Q: The target is a cupin type-2 domain-containing protein from Planctomycetota.

Target sequence: MTSPEKVLIIDLNEKPENQRILAGRPQTCGMRSGRVYLAPGKSCGQHSTKDCEELLVFLSGSGELLIGEEDVYQVGQGKVTYIPPQTAHDVSNTGIEPLIYVYCVAPVADDMGE

Starting nanobody, numbered sequentially along the chain: QVQLQESGGGLVQAGGSLRLSCAVSGISVSLVVVYWYRQAPGKQRELVAIILRDGEANYADSAKGRFTISRDNTKNTVYLQMDNLKPEDTAVYYCNARYFYSEYWGQGTQVTVSS

Computed backbone of the complex, before any changes:
Amino acid sequence: MTSPEKVLIIDLNEKPENQRILAGRPQTCGMRSGRVYLAPGKSCGQHSTKDCEELLVFLSGSGELLIGEEDVYQVGQGKVTYIPPQTAHDVSNTGIEPLIYVYCVAPVADDMGE
Amino acid sequence: QVQLQESGGGLVQAGGSLRLSCAVSGISVSLVVVYWYRQAPGKQRELVAIILRDGEANYADSAKGRFTISRDNTKNTVYLQMDNLKPEDTAVYYCNARYFYSEYWGQGTQVTVSS
Repeated sequence: MTSPEKVLIIDLNEKPENQRILAGRPQTCGMRSGRVYLAPGKSCGQHSTKDCEELLVFLSGSGELLIGEEDVYQVGQGKVTYIPPQTAHDVSNTGIEPLIYVYCVAPVADDMGE
Repeated sequence: QVQLQESGGGLVQAGGSLRLSCAVSGISVSLVVVYWYRQAPGKQRELVAIILRDGEANYADSAKGRFTISRDNTKNTVYLQMDNLKPEDTAVYYCNARYFYSEYWGQGTQVTVSS
């Protein structure tokens, strides 16, 4: 079990590709983060937050956040979204421009189960 | 099951028009986001137009002013009206529909524009 060694300052790049920001342990106490670049018509693919909570910060573009089995939310530049644990979700670029956002994913505080 | 079938492609002279159809079966077209893509030989597939669930349309720069995407809910069909066609529009055109986490593709229809 390791703690972070220091403050990290990381520049976001502007390339048409994904960027890893925080890799999780041992670099952090568990938080992972990245910059996602979605070309028009692309999606991340369905996945679950599982034992984590997730924050998305949308930097540019427009698209949809799909939650669970039926919920569709419009997202894009200027939106911040919180996704609780145990939540199936996907992000889809339904616009004509790149959809760019930062995700932050952290383990929930009481995930020390038996 | 959900299926998409394109039609309406063919050979046309430059300056002409074609209307492509994407017939959707197995799901209401009003529940999906529909994309038109095209792929010319030796090139990557590129987005042409999008029609959202609410009927709003988005167009790539290459299509703006010349192409119109539309939807007919009674026929469960999405159309791509292509006007003022140019030789560089020659490609296989594909429709793609997204329903929540699922994605469906048609088989494609060839559009050939001669000068």

A: All structures and outcomes here come from computation, so stronger or weaker binding is a prediction and never a measurement.

Q: Step 1 makes two mutations in the binder, Y59E and Y101I. Y59, in CDR2, grazes the target's I96. Y101, in CDR3, lies against the target's Q46, L66, G68, H89 and D90 and hydrogen-bonds to the backbone of G68 and A88. What happens?

A: The pair is predicted to weaken binding greatly, and no reliable complex emerges. Losing the well-connected tyrosine is the likelier cause, though the two mutations are not separated.

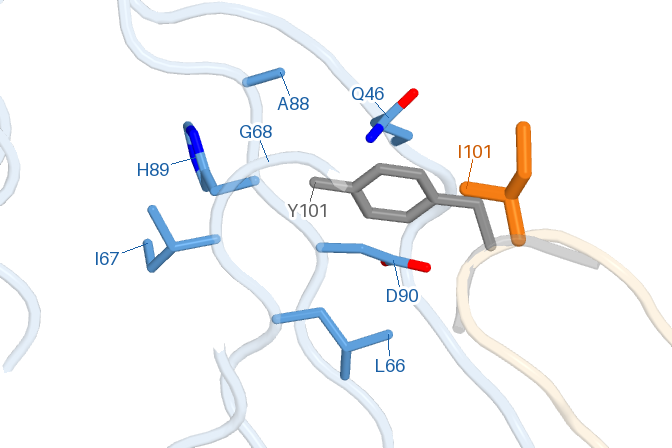
Y101I beside target residues Q46, L66, G68, A88, H89 and D90, with the old side chain gray, the new one orange and the target's residues blue. Only one of the repeated predictions is pictured each time, with dashes for its possible hydrogen bonds; the text counts only contacts that most of the models share.

Q: Step 2 combines N58T and F100K. N58, in CDR2, only brushes the target's T94, G95 and I96, while F100, in CDR3, rests along the target's stretch from L66 to V72. How does it fare?

A: Predicted binding is much weaker, with no dependable placement of the binder. Lysine might seem suited to that acidic stretch, but it lacks the broad ring that probably lies across it. N58T could also contribute.

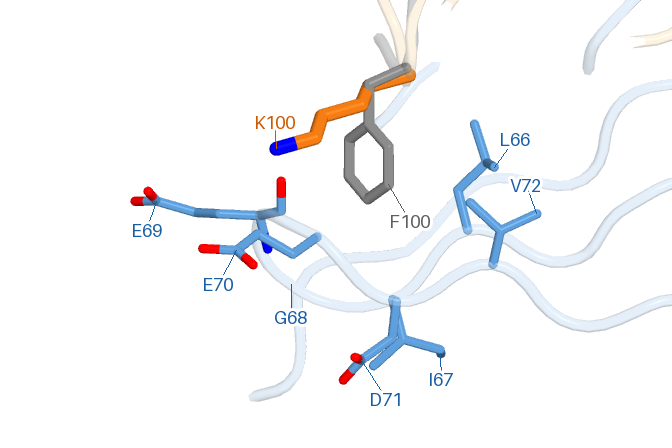
F100K laid onto the earlier design's pose, with target residues L66 through V72.

Q: Step 3 is Y101M, replacing the tyrosine that sits among the target's Q46, L66 and H89. What is the result?

A: This is predicted to weaken binding sharply, and the binder finds no convincing position. Methionine offers greasy bulk, but presumably cannot replace a flat ring carrying a hydrogen-bonding group.

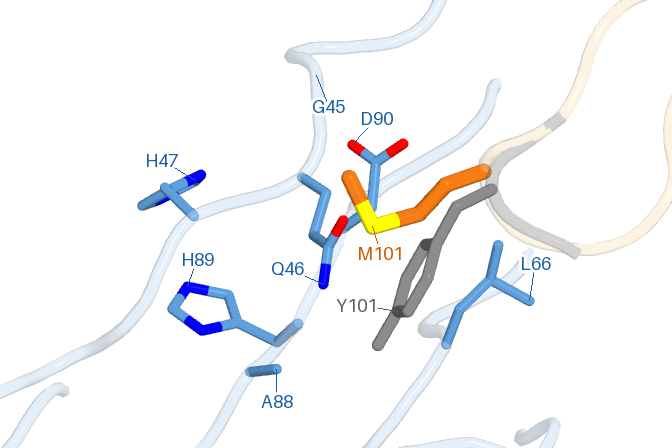
Y101M laid onto the earlier design's pose, near target residues Q46, L66, A88, H89 and D90.

Q: Step 4 is Y35F in CDR1, where the tyrosine rests against the target's G41. What does removing its hydroxyl do?

A: It is predicted to strengthen binding, and this becomes the best design so far. F35 keeps the G41 contact and also meets the target's T94. A plain ring may fit this surface better, with no hydroxyl to accommodate.

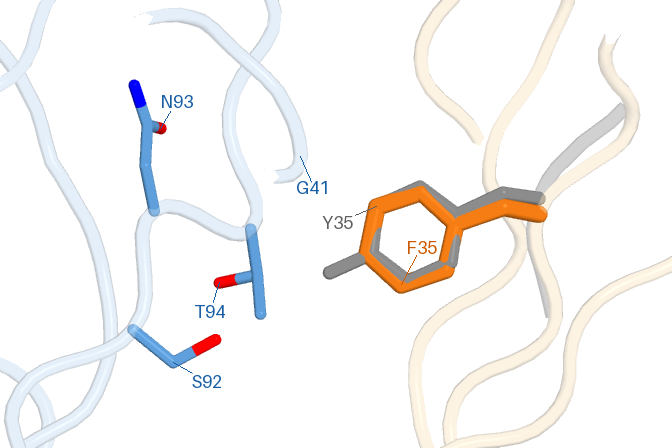
Y35F with target residues G41, S92, N93 and T94.

Q: Step 5 tries F35N, exchanging the ring that touches the target's G41 and T94 for an amide. And the outcome?

A: A large weakening of binding is predicted, so F35 stays. N35 makes no lasting target contact, probably being too short and polar for the spot. The binder's R98 gains a hydrogen bond to the target's S43, without making up the loss.

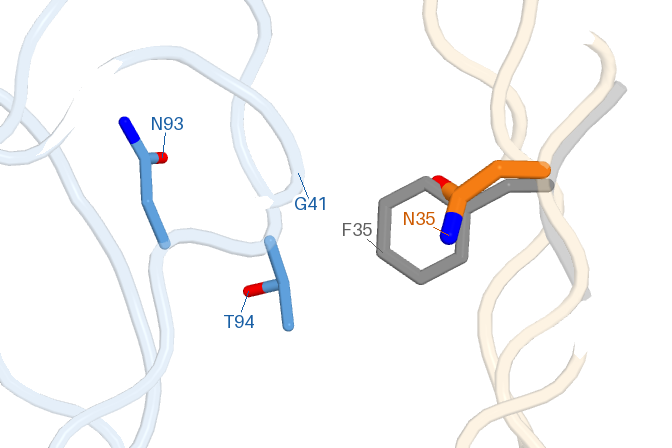
F35N with target residues G41, N93 and T94.

Q: Step 6 makes F100N and Y101N, at the rings that cover the target's L66 to V72 stretch and the site by H89. What follows?

A: Together they are predicted to weaken binding severely, leaving no trustworthy complex. Two small amides likely cannot cover the surface that the rings did.

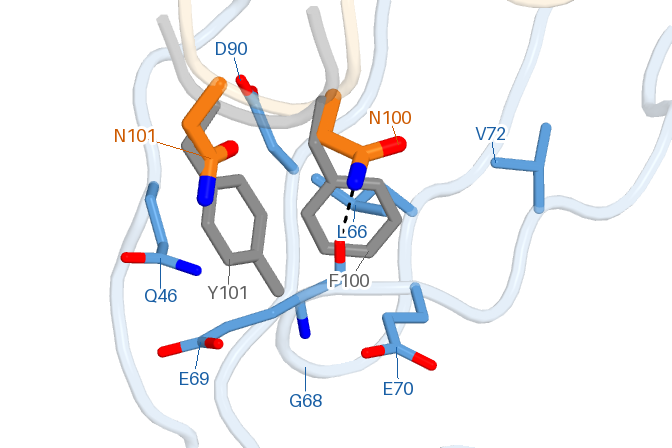
F100N and Y101N with target residues Q46, L66, G68, E70, V72 and D90.

Q: Step 7 pairs V33H with A57I. V33, in CDR1, touches the target's T94, and A57, in CDR2, has no consistent target contact. How does it compare?

A: Binding is predicted to strengthen, so both mutations join F35 in the best design so far. H33 lies against the target's E64 and hydrogen-bonds to it, while the binder's R53 loses its salt bridge to that glutamate. The binder also gains hydrogen bonds from Y37 to the target's G41 backbone and from R98 to S92, and its L52 touches T94. I57 stays off the target, which makes histidine the likelier contributor, but this step cannot divide the credit.

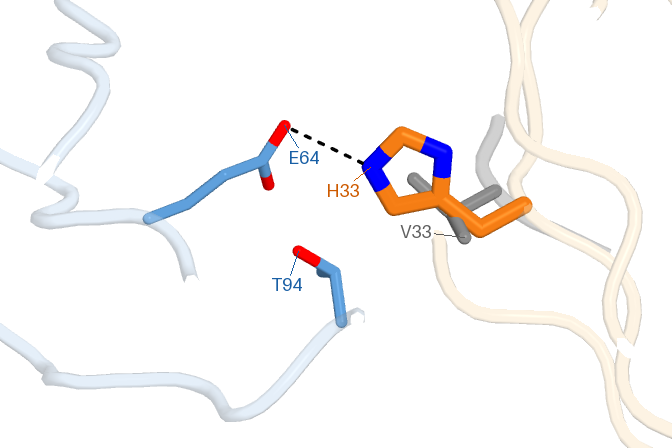
V33H with target residues E64 and T94.

Q: Step 8 is F35Q. In the best design so far, that ring contacts the target's G41. What does glutamine do?

A: It is predicted to weaken binding and is dropped. Q35 only skims G41, again suggesting that an amide is a poor substitute for the ring. Nearby, the binder's I50 shifts from the target's G95 and I96 to T94, R98 trades S92 for S43, and R53 regains E64.

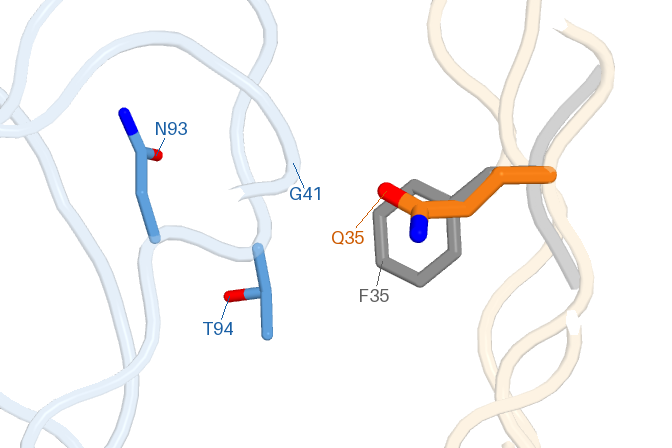
F35Q with target residues G41, N93 and T94.

Q: Step 9 makes H33V and F35Y, restoring the starting residues where histidine bonds to the target's E64 and phenylalanine touches G41. What happens?

A: The prediction is for much weaker binding. V33 returns to the target's T94, Y35 still meets G41, and the binder's R53 pairs with E64, while its A60 loses touch with I96. Only A57I now differs from the start, so it apparently cannot sustain the gains alone.

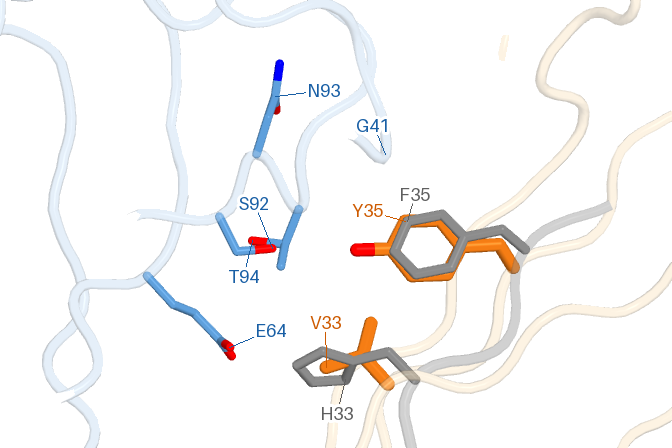
F35Y and H33V with target residues G41, E64, S92, N93 and T94.

Q: Step 10 combines H33V with R98Q. H33 engages the target's E64, and R98, in CDR3, hydrogen-bonds to the target's G41 backbone and S92. How does that go?

A: These mutations are predicted to weaken binding substantially. Q98 keeps both hydrogen bonds, but V33 contacts T94 instead of E64, and the binder's Y37 loses its bond to G41. R53 recovers its salt bridge and F100 adds the target's I67. Losing histidine may be the main cost, although arginine's charge could matter too.

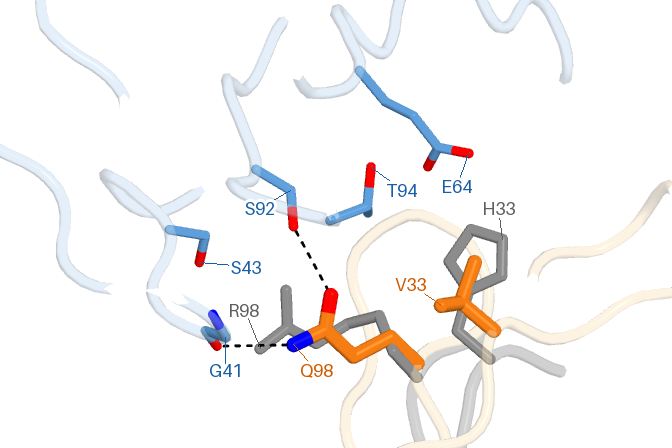
R98Q and H33V with target residues G41, S43, E64, S92 and T94.

Q: Step 11 is F35Y alone, adding a hydroxyl to the ring against the target's G41. What is the effect?

A: Predicted binding weakens, so phenylalanine remains. Y35 still touches G41, but the binder's A60 leaves the target's I96, R98 switches from S92 to S43, and R53 bridges to E64. The hydroxyl may nudge the interface out of place. The loss is smaller than in step 9, which differs only by H33V, supporting a role for H33.

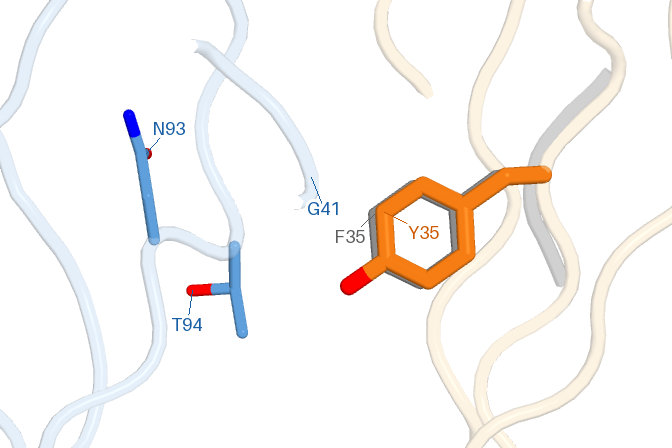
F35Y with target residues G41, N93 and T94.

Q: Step 12 makes F100W and Y101D. F100 now covers the target's L66 and G68 through V72, and Y101 sits beside the target's H89 and D90. What comes of it?

A: Binding is predicted to weaken drastically, with no credible docking. Aspartate removes a ring and brings negative charge near D90, which could be enough. Whether tryptophan alone would fit remains open.

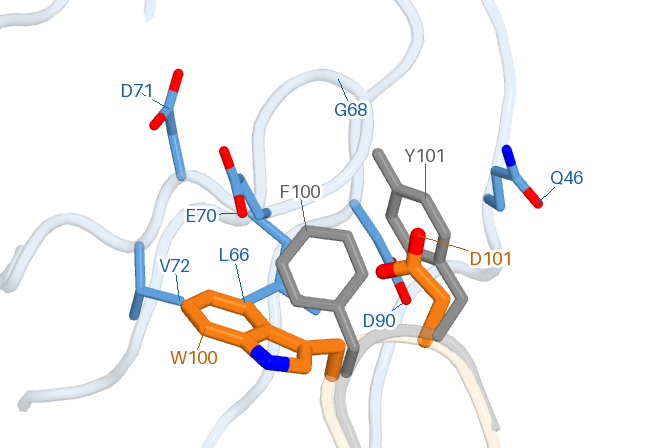
F100W and Y101D laid onto the earlier design's pose, with target residues Q46, L66, G68, E70, V72 and D90.

Q: Step 13 is Y101H, putting a smaller polar ring where tyrosine bonds to the target's G68 and A88 backbone. How does it do?

A: It is predicted to weaken binding greatly. H101 touches only the target's Q46, and both backbone bonds vanish. The binder's F100 loses G68 and D71 and its Y37 loses G41, though R53 regains E64. Histidine is probably too short to span the tyrosine's site.

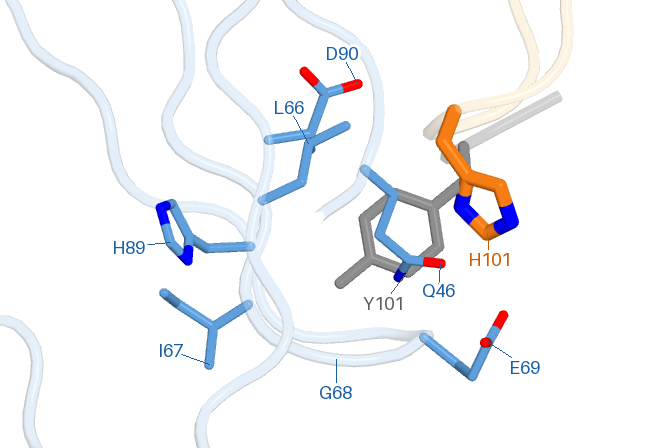
Y101H with target residues Q46, L66, G68, H89 and D90.

Q: Step 14 is Y101F, removing the hydroxyl from the residue nestled among the target's Q46, L66, G68, H89 and D90. What is predicted?

A: Binding is expected to weaken sharply, and the complex cannot be modelled with confidence. The hydroxyl probably anchors the ring through hydrogen bonding to the target's backbone. The same swap helped at binder position 35, where the tyrosine showed no hydrogen bond to the target.

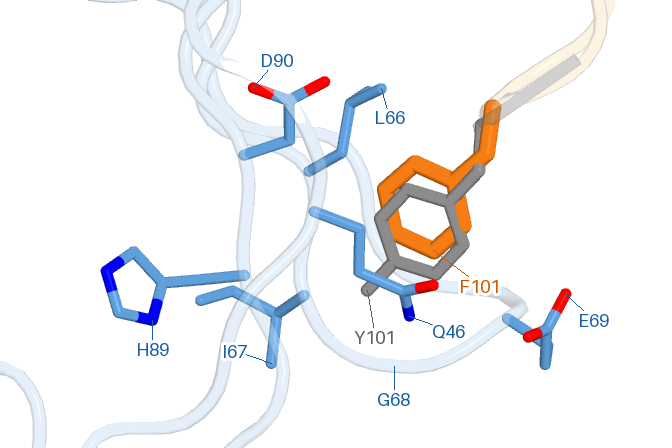
Y101F with target residues Q46, L66, G68, H89 and D90.

Q: Step 15 is I50Y in CDR2, where isoleucine rests against the target's G95 and I96. What happens?

A: The mutation is predicted to weaken binding heavily, with no reliable arrangement of the two proteins. Tyrosine may be too bulky so close to the target's loop.

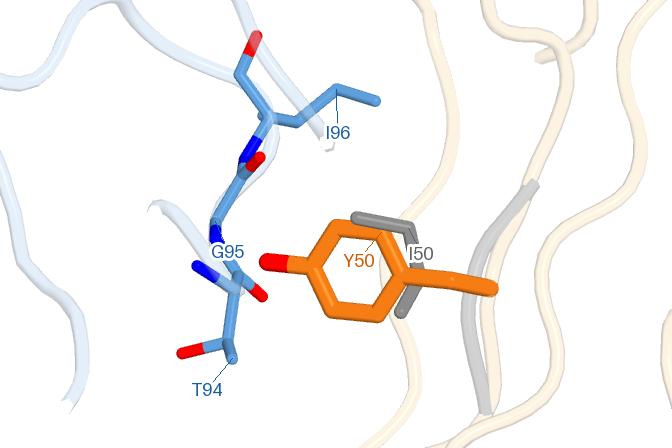
I50Y laid onto the earlier design's pose, with target residues T94, G95 and I96.

Q: Step 16 pairs R98T with F100L. R98 bonds to the target's G41 and S92, and F100 spreads over L66 and G68 through V72. What is the outcome?

A: Far weaker binding is predicted. T98 has no stable target contact, and L100 reaches only L66 and E70. The binder's Y37 also loses G41, while R53 returns to E64. Both replacements seem too small, but their shares of the loss are unknown.

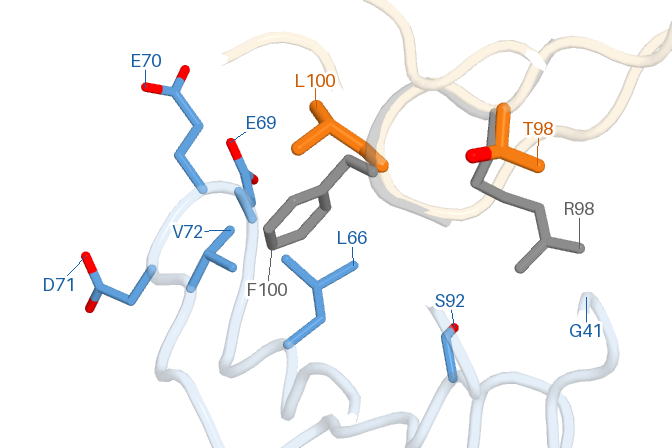
F100L and R98T with target residues G41, L66, E70, V72 and S92.

Q: Step 17 combines R98Q and Y101F, at the residues that hydrogen-bond to the target's G41 and S92, and to G68 and A88, respectively. How does it fare?

A: The pair is predicted to weaken binding severely, yielding no convincing complex. Y101F did that by itself, so this says little about glutamine.

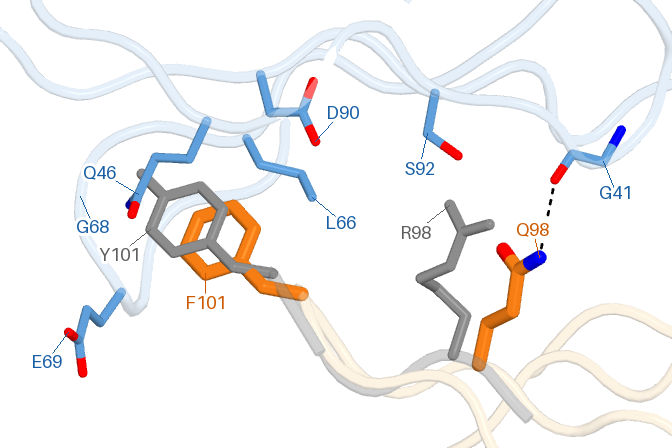
Y101F and R98Q with target residues G41, Q46, L66, G68, D90 and S92.

Q: Which design is best overall?

A: The one from step 7, carrying V33H, Y35F and A57I. It is predicted to bind much more strongly than the start, though its modelled interface is only moderately confident.

Its sequence is: QVQLQESGGGLVQAGGSLRLSCAVSGISVSLVHVFWYRQAPGKQRELVAIILRDGEINYADSAKGRFTISRDNTKNTVYLQMDNLKPEDTAVYYCNARYFYSEYWGQGTQVTVSS

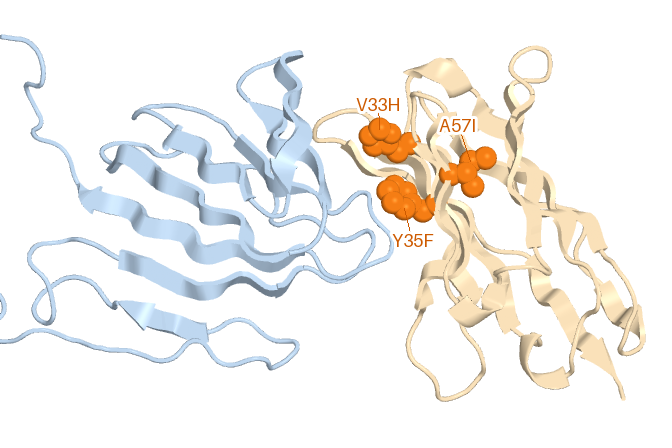
The whole final complex, with the target pale blue, the binder pale orange and the side chains that differ from the start as orange spheres.

Q: What does this target want from a binder?

A: The predictions favor tyrosine at binder position 101, with both ring and hydroxyl, beside the target's G68, A88 and H89. They also favor phenylalanine at 100 along the L66 to V72 stretch, and arginine at 98 reaching G41 and S92, though neither was changed alone.

In CDR1, they favor a nonpolar ring at 35 against the target's G41, and histidine at 33 bonding to E64. The binder's Y37 adds a hydrogen bond to the G41 backbone, while its compact hydrophobic residues L47, I50, L52 and A60 cover the target's P40 and T94 to I96.

The predictions argue against amides or a hydroxyl at 35, tyrosine's bulk at 50, and every replacement tried at 101. A salt bridge from the binder's R53 to the target's E64 is no sign of progress in itself, since it keeps returning in designs predicted to bind more weakly.